The starting nanobody covered a patch of β-strands and adjoining loops, largely uncharged but with acidic edges, on a HicB-like antitoxin domain-containing protein from Bacillales. All structures were computed, and every change in binding described here was a prediction rather than a measurement.

Target: MKYPAIFTYADDGISVEFPDLPGALTCGDTDEEALHMAKDCLALHLYGMETDGDDIPQPTDAMDIVVGADQKIVVIEVQ

Starting nanobody: QVQLQESGGGLVQAGGSLRLSCAASGNSVFRYYGGWYRQAPGKEREFVAAIVLKNRTYYADSVKGRFTISRDNAKNTVYLQMNSLKPEDTAVYYCASLYTGYWGQGTQVTVSS

Here is the predicted structure of the unmutated complex.
């Protein structure tokens, strides 16, 4: 499963949010840590939704997401 | 193991205010993340607010402008200031960590017309 994440860069680190999954938020101090945390965050959030019988939103196409100058989009895949 | 305890709920009239607290014990996951979810009877759990890193805040559209999340690092506590409350805000409110806060009982908020 693949979902776009928005990485926001600032002086205090990198925050990660998933536009399709409200509340799926994490962070890291480096790109590598933020990527690792994003994968865990997505996996746990999707597992919780599936377990609760929630409808899992379709992923937004990364090309349709507009971000600011201090942001980038990273497509996160989980097994 | 983090233990989270919510408090500050109650009965309030529409238009009123409440302040929720969530104290964490053990080694802190609130250092970088504190969040709130809510669940009304017969509904799915809904994201409400989060504060991440130093002071970045996120809100559900339904509460934006009315609710304010904050954190007190010295007390290992996150807060949710709820203003202009509406009957649709009635729910059990749970605080959460990065991986969700399943360890609390929640605190009931009831907003009457």
């Amino acid at each position: 499963m693949k979902y776009p994440a928005i990485f926001t860069y600032a002086d205090d680190g990198i925050s990660v949010e998933f536009p399709d999954l409200p509340g799926a938020l994490t962070c890291g101090d480096t790109d590598e840590e933020a990527l690792h945390m994003a994968k865990d965050c997505l996996a746990l959030h999707l597992y919780g939704m599936e377990t609760d019988g929630d409808d899992i939103p379709q992923p937004t196409d990364a090309m349709d997401i507009v971000v600011g100058a201090d942001q980038k989009i990273v497509v996160i895949e989980v097994q | 193991q983090v233990q989270l305890q919510e408090s500050g709920g109650g009965l309030v009239q529409a238009g009123g205010s409440l302040r929720l607290s969530c104290a964490a014990s053990g080694n802190s996951v609130f250092r970088y993340y504190g969040g709130w979810y809510r669940q009304a009877p017969g509904k799915e759990r809904e994201f409400v607010a989060a504060i991440v890193l130093k002071n970045r805040t996120y809100y559900a559209d339904s509460v934006k402008g009315r609710f304010t999340i904050s954190r007190d690092n010295a007390k290992n506590t996150v807060y949710l200031q709820m203003n202009s409350l509406k009957p649709e805000d009635t729910a059990v409110y749970y605080c959460a960590s990065l991986y969700t806060g399943y360890w609390g009982q929640g605190t009931q908020v009831t907003v009457s017309s």

Residues were numbered sequentially along each chain, not by an antibody scheme. The nanobody's CDR2 loop set Leu53, Arg56 and Tyr58 against the target's Asp12 to Ser15, Leu25 and Cys27, while framework Phe47 lay over the target's Pro22, Gly23 and Leu25. Each round mutated the parent, the best nanobody up to that point.

## Round 1

Mutating leucine 53 to proline, tyrosine 58 to phenylalanine and leucine 98 to aspartate was predicted to be damaging. No reliable pose emerged. The parent's Leu53 had covered the target's Asp12 to Ser15 and Cys27, and Tyr58 had hydrogen-bonded to target Ser15, which phenylalanine cannot do.

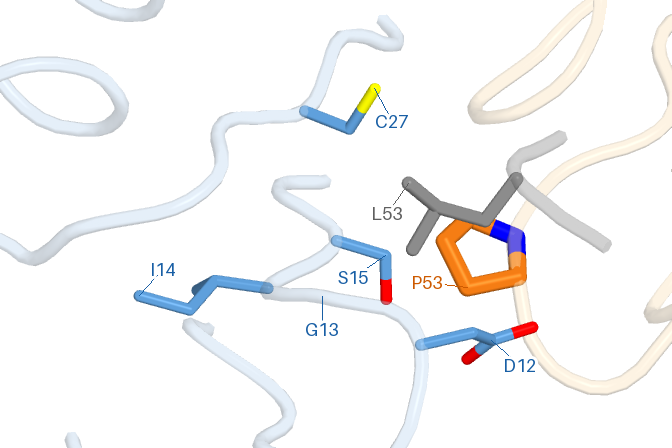
Leucine 53 to proline near target Asp12 to Ser15 and Cys27, with the old side chain gray, the new one orange and target residues blue. Only one of the repeated predictions is pictured each time, with dashes for its possible hydrogen bonds; the text goes by what most predictions agree on, which may be fewer bonds.

## Round 2

A variant combining tyrosine 33 to glutamine, leucine 53 to glutamate, tyrosine 99 to arginine and tyrosine 102 to arginine ranked far worse. Its placement was uncertain. Glu53 may have been repelled by target Asp12, and Gln33 lacked the ring that had rested on target Leu25.

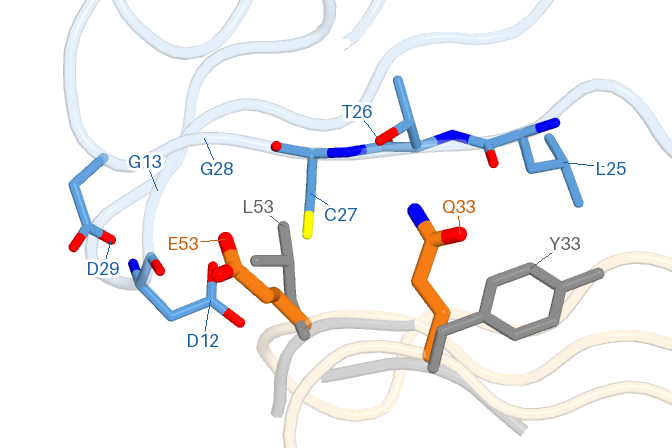
Leucine 53 to glutamate and tyrosine 33 to glutamine, overlaid on the parent's pose near target Asp12, Leu25 and Cys27.

## Round 3

Valine 52 to isoleucine was predicted to be tolerated, with essentially no change, and was not kept. The longer side chain pressed on target Ser15, which valine had only grazed, and binder Tyr33 gained a hydrogen bond to the target's Gly23 backbone. Ser15 meanwhile lost its packing with binder Arg56 and its bond to Tyr58, perhaps cancelling the benefit.

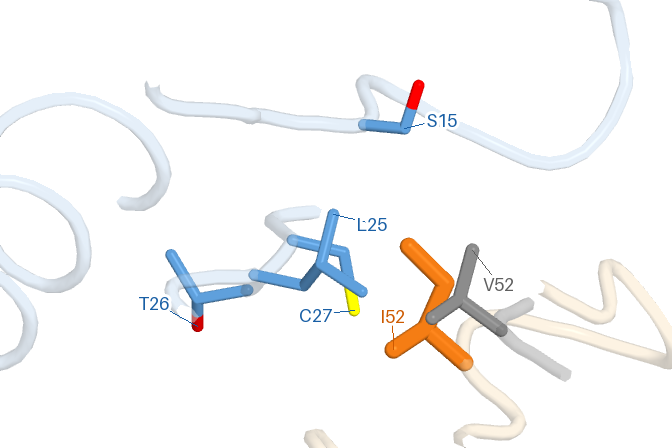
Valine 52 to isoleucine beside target Ser15, Leu25 and Cys27.

## Round 4

Arginine 56 to glutamate gave a large predicted loss. The arginine had formed a salt bridge with target Asp12 and hydrogen bonds to Ser15 and the Thr8 and Gly13 backbone. Glutamate reversed the charge and removed those donors, which probably explains why no dependable pose remained.

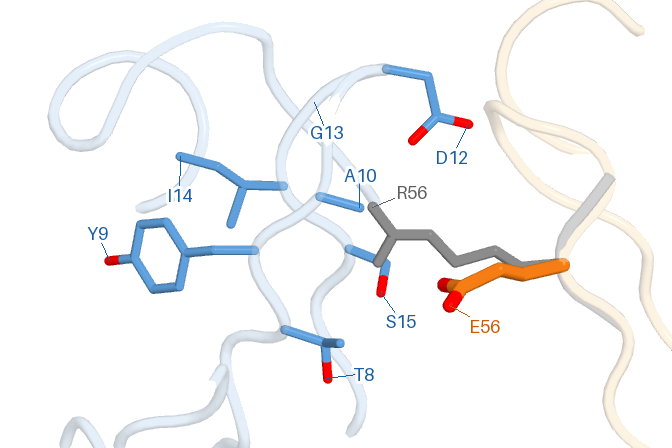
Arginine 56 to glutamate, overlaid on the parent's pose near target Thr8, Asp12, Gly13 and Ser15.

## Round 5

With leucine 53 to proline, tyrosine 58 to phenylalanine and leucine 98 to glycine, the nanobody ranked worse. As in round 1, it could not be placed reliably. The shared CDR2 mutations were plausible causes, although glycine also removed the side chain that had rested on target Thr26.

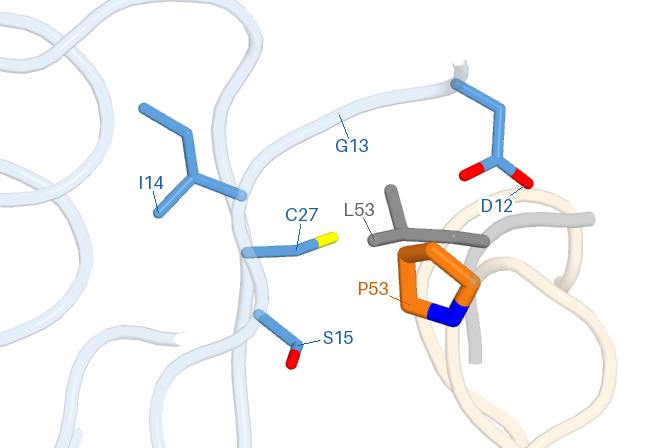
Leucine 53 to proline beside target Asp12 to Ser15 and Cys27.

## Round 6

Valine 52 to leucine, leucine 53 to histidine, lysine 54 to arginine and leucine 98 to methionine together produced a predicted loss. They reshaped the CDR2 tip, where Leu53 and Lys54 had met target Asp12, but without a trustworthy pose the cause stayed unclear.

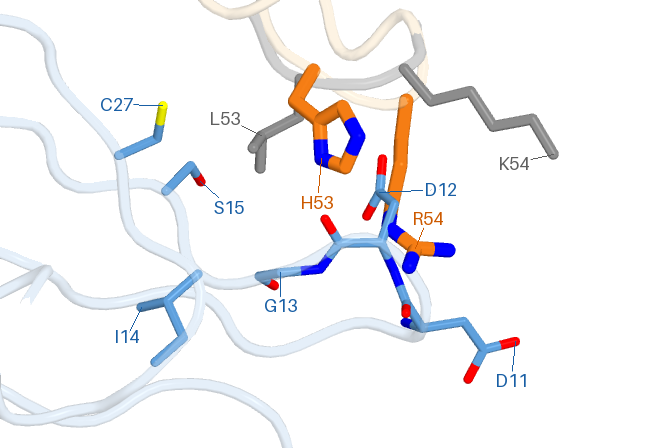
Leucine 53 to histidine and lysine 54 to arginine, overlaid on the parent's pose near target Asp12, Gly13 and Ser15.

## Round 7

The set of tyrosine 33 to asparagine, leucine 53 to threonine, tyrosine 58 to glycine and tyrosine 99 to tryptophan was predicted to be very damaging. The binding mode was unresolved. Removing the Tyr33 and Tyr58 rings may have left target Leu25 poorly covered.

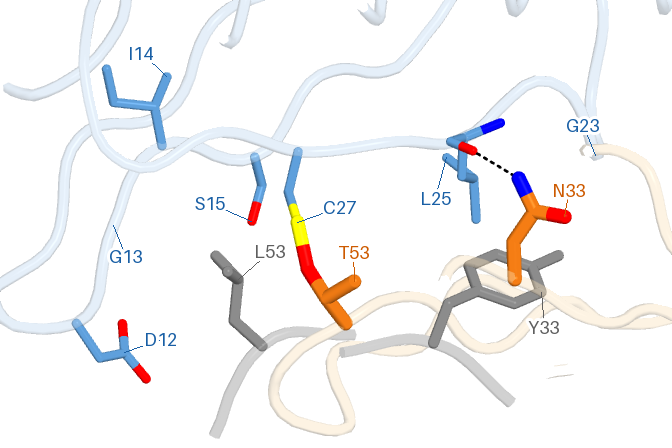
Leucine 53 to threonine and tyrosine 33 to asparagine near target Ser15, Leu25 and Cys27.

## Round 8

Changing leucine 98 to glycine, tyrosine 99 to phenylalanine, threonine 100 to glycine and glycine 101 to leucine was predicted to be advantageous, and this CDR3 variant became the parent. Tyr99 had only brushed target Met37, whereas Phe99 lay against target Leu25, Thr26 and Cys27. The other new residues made no lasting contact, and binder Tyr33 left target Leu25. Losing the Leu98 side chain may have made room for the ring, though no mutation was tested alone.

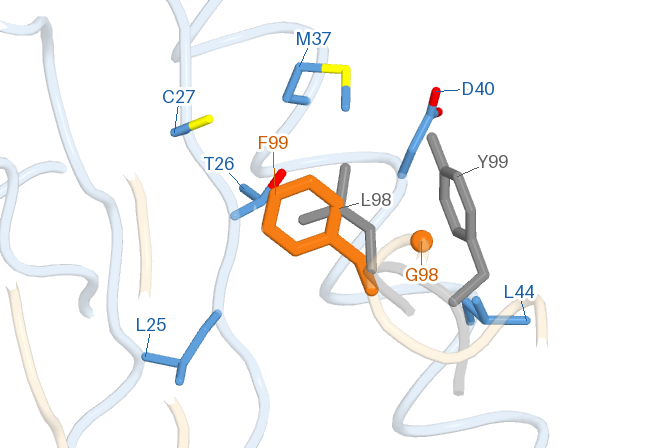
Tyrosine 99 to phenylalanine and leucine 98 to glycine near target Leu25, Thr26, Cys27 and Met37.

## Round 9

Leucine 53 to lysine, lysine 54 to histidine and phenylalanine 99 to leucine ranked far worse in combination. No convincing pose was found. The mutations put a charge where Leu53 had met target Gly13, Ser15 and Cys27, and removed the ring from the target's Leu25 to Cys27 strand; either could have contributed.

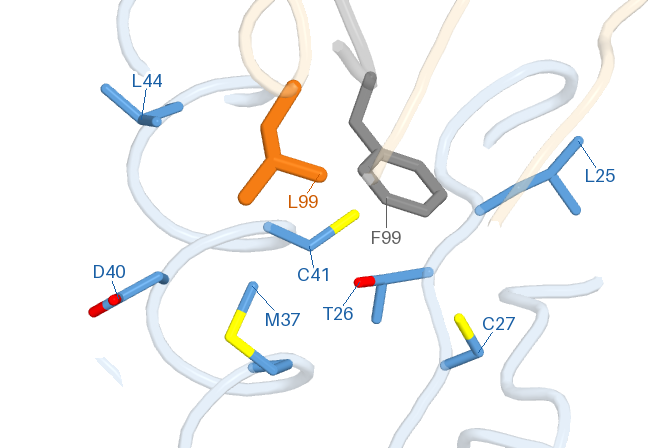
Phenylalanine 99 to leucine beside target Leu25, Thr26 and Cys27.

## Round 10

A predicted loss followed tyrosine 32 to phenylalanine, arginine 56 to histidine and tyrosine 58 to asparagine. The nanobody shifted, and Phe32 lost the packing on target Cys27. His56 only skimmed target Asp12 and Ser15, without arginine's salt bridge or hydrogen bonds, and Asn58 kept target Leu25 but no longer bonded to Ser15. New contacts from binder Tyr33 and Val52 apparently did not compensate.

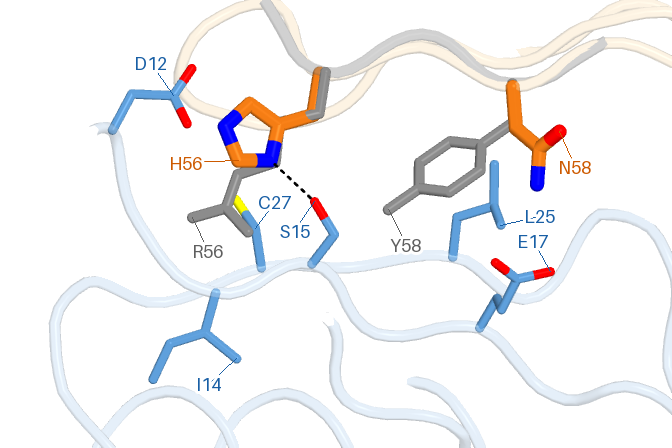
Arginine 56 to histidine and tyrosine 58 to asparagine near target Asp12, Ser15 and Leu25, with the parent overlaid on the new pose.

## Round 11

Combining alanine 50 to isoleucine, arginine 56 to glutamine, tyrosine 58 to glutamate and phenylalanine 99 to tryptophan was predicted to be highly damaging. The pose was uncertain. Gln56 could not form a salt bridge with target Asp12, and Glu58 may have been repelled by target Glu17, which Tyr58 had contacted.

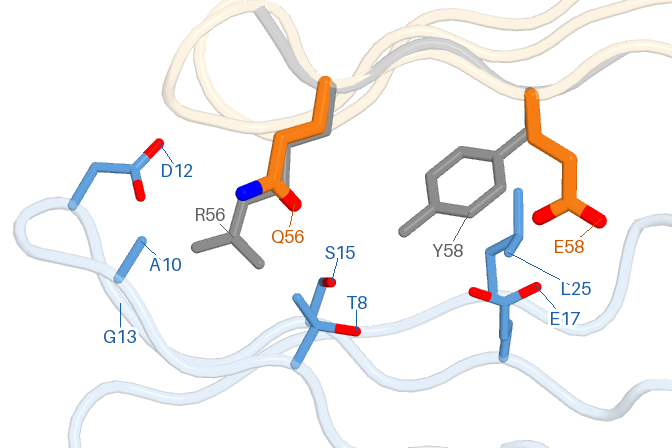
Arginine 56 to glutamine and tyrosine 58 to glutamate, overlaid on the parent's pose near target Asp12, Ser15 and Glu17.

## Round 12

On its own, tyrosine 58 to isoleucine ranked far worse. Tyrosine had hydrogen-bonded to target Ser15 while lying against Glu17 and Leu25. Isoleucine gave no reliable pose, suggesting that hydrophobicity could not replace the ring's reach and hydroxyl.

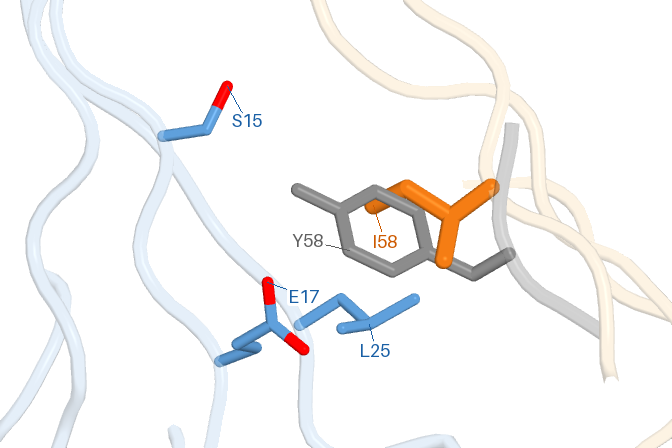
Tyrosine 58 to isoleucine beside target Ser15, Glu17 and Leu25.

## Round 13

Alanine 50 to aspartate, valine 52 to proline, tyrosine 58 to phenylalanine and phenylalanine 99 to leucine brought a large predicted loss. All the replaced residues had bordered target Leu25, where a buried carboxylate would probably be costly. The complex was too uncertain to single out a cause.

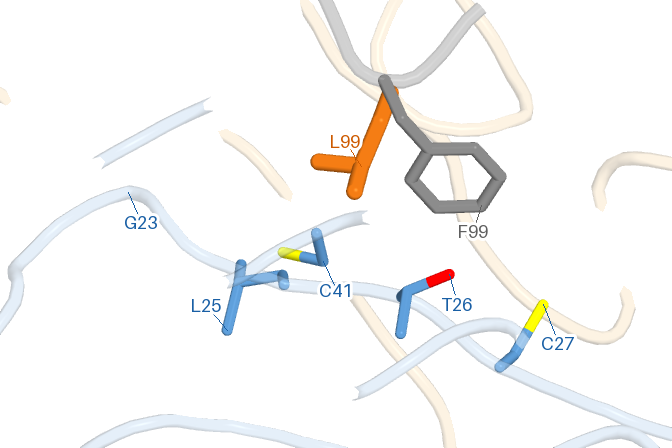
Phenylalanine 99 to leucine near target Leu25, Thr26, Cys27 and Cys41.

## Round 14

The variant with valine 52 to alanine, leucine 53 to isoleucine, arginine 56 to leucine and phenylalanine 99 to leucine ranked far below the parent. It lacked a dependable pose. Leu56 could reproduce none of arginine's polar bonds around target Asp12 and Ser15, a likely contributor.

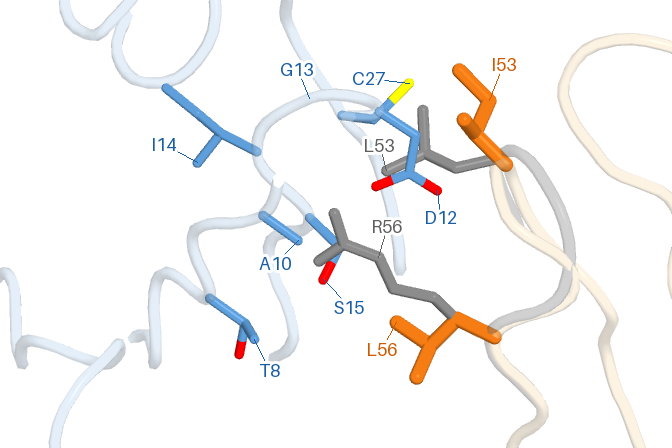
Leucine 53 to isoleucine and arginine 56 to leucine, overlaid on the parent's pose near target Asp12, Ser15 and Cys27.

## Round 15

Together, alanine 50 to leucine, arginine 56 to tyrosine, tyrosine 58 to arginine and phenylalanine 99 to tryptophan were predicted to be strongly damaging. Placement was again doubtful. Exchanging the CDR2 arginine and tyrosine preserved the charge but presumably moved it away from target Asp12, while the larger residues at 50 and 99 may have crowded target Leu25.

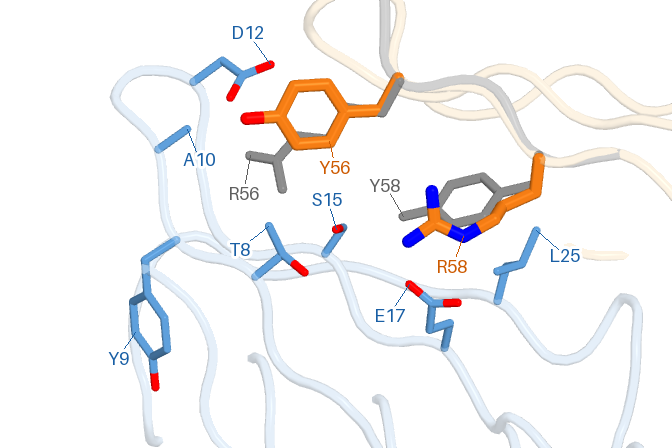
Arginine 56 to tyrosine and tyrosine 58 to arginine, overlaid on the parent's pose near target Asp12, Ser15 and Glu17.

## Round 16

Alanine 50 to phenylalanine alone caused a large predicted loss. Alanine had just reached target Leu25, and the ring left no credible pose. Every variant with a larger residue here had fared poorly, suggesting that there was little spare room.

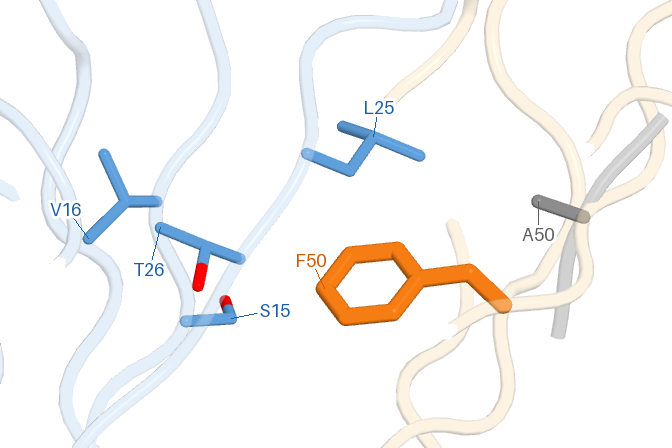
Alanine 50 to phenylalanine beside target Ser15, Leu25 and Thr26.

## Round 17

Phenylalanine 99 to histidine ranked worse. Histidine hydrogen-bonded to target Thr26 and reached Met37 but gave up Leu25 and Cys27. Although binder Tyr33 returned to target Leu25, the smaller, more polar ring probably suited this hydrophobic patch less well.

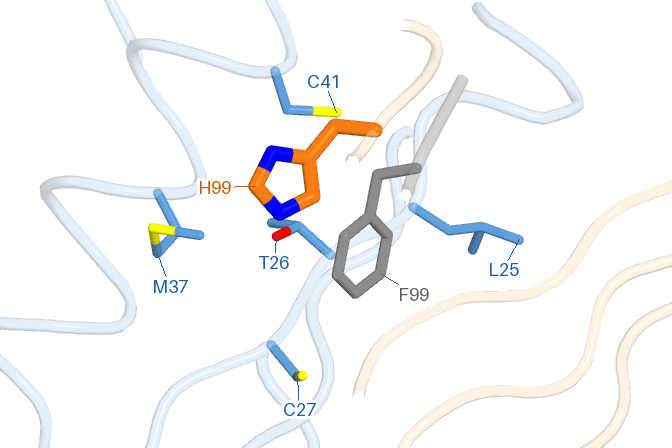
Phenylalanine 99 to histidine near target Leu25, Thr26, Cys27 and Met37.

## Round 18

Leucine 53 to methionine, asparagine 55 to aspartate and phenylalanine 99 to tyrosine gave a large predicted gain and became the new parent. The nanobody shifted toward the target's helices. Met53 kept target Cys27 and exchanged Gly13 and Ser15 for Met37, while Asp55 made no lasting contact. Tyr99 hydrogen-bonded to target Thr26, lay against Cys41 and Leu44, and bonded through its backbone to His45.

Binder Tyr32 also gained target Met37, and Tyr33 bonded to the target's Gly23 backbone. Binder Glu44 moved away from target Asp54, plausibly easing repulsion, although binder Lys54 lost its backbone bond to target Asp12. No single mutation could be credited.

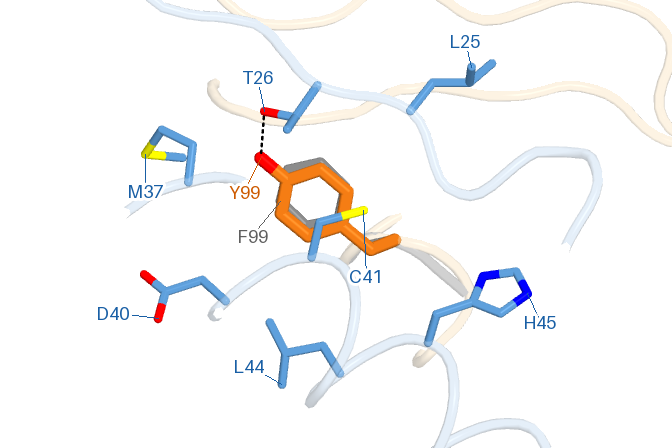
Phenylalanine 99 to tyrosine near target Thr26, Cys41, Leu44 and His45, with the parent overlaid on the new pose.

## Round 19

Glycine 100 to tyrosine was predicted to be advantageous and was kept. Glycine had scarcely reached target Gly48, whereas the ring covered target His45, Gly48, Met49 and Asp54 and hydrogen-bonded to Asp54. Neighbouring Tyr99 lost its hold on target Thr26 and its backbone bond to His45, packing against His45 instead. The added coverage of the helix probably outweighed those losses.

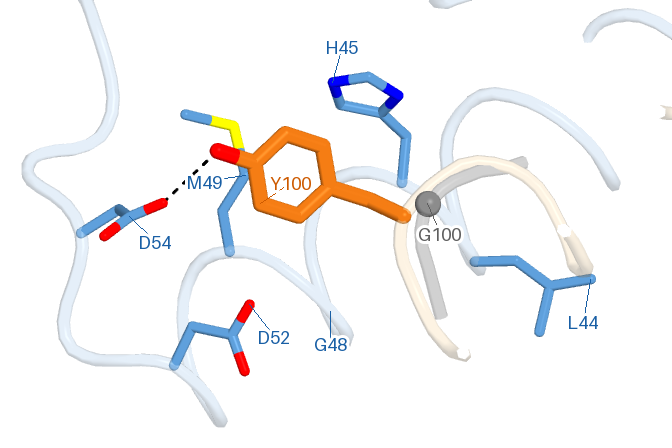
Glycine 100 to tyrosine beside target His45, Gly48, Met49 and Asp54.

## What the predictions favored

The round 19 design was the best overall, ranking far better than the start with a confidently modelled interface. It carried Met53, Asp55, Gly98, Tyr100 and Leu101, with position 99 back at its original tyrosine.

Final nanobody: QVQLQESGGGLVQAGGSLRLSCAASGNSVFRYYGGWYRQAPGKEREFVAAIVMKDRTYYADSVKGRFTISRDNAKNTVYLQMNSLKPEDTAVYYCASGYYLYWGQGTQVTVSS

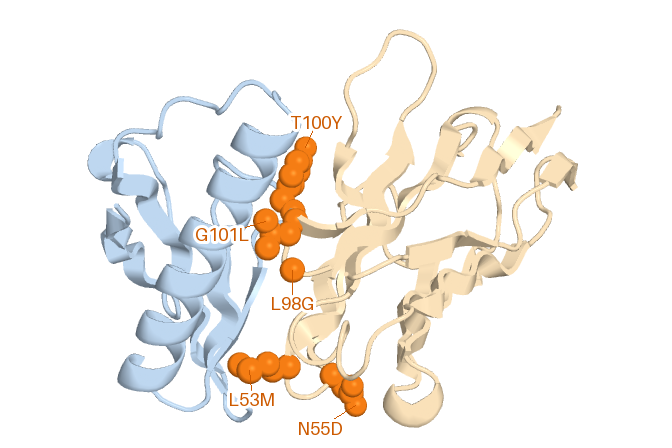
The final complex, with the target pale blue, the binder pale orange and side chains that differ from the start as orange spheres.

On the target's strands, the predictions favored arginine at binder position 56, pairing with target Asp12 and Ser15, and tyrosine at 58, covering Ser15 and Leu25 and finally bonding to the Thr26 backbone. Hydrophobic Phe47, Val52 and Met53 spanned the target's Pro22 to Cys27 and Met37, with a small alanine retained at 50.

On the helices, they favored tyrosines at 99 and 100 over the target's Cys41 to Met49, with Leu101 against target Leu44 and Tyr47. Positive side chains suited the acidic rim: binder Lys54 paired with target Asp29 and Glu33, and framework Arg45 with target Asp52 and Asp54.

The clearest changes to avoid were an acid at 56, an aliphatic replacement for Tyr58, bulk at 50 and histidine at 99. Charged residues or proline at 53 also accompanied predicted losses, but were tested only alongside other mutations.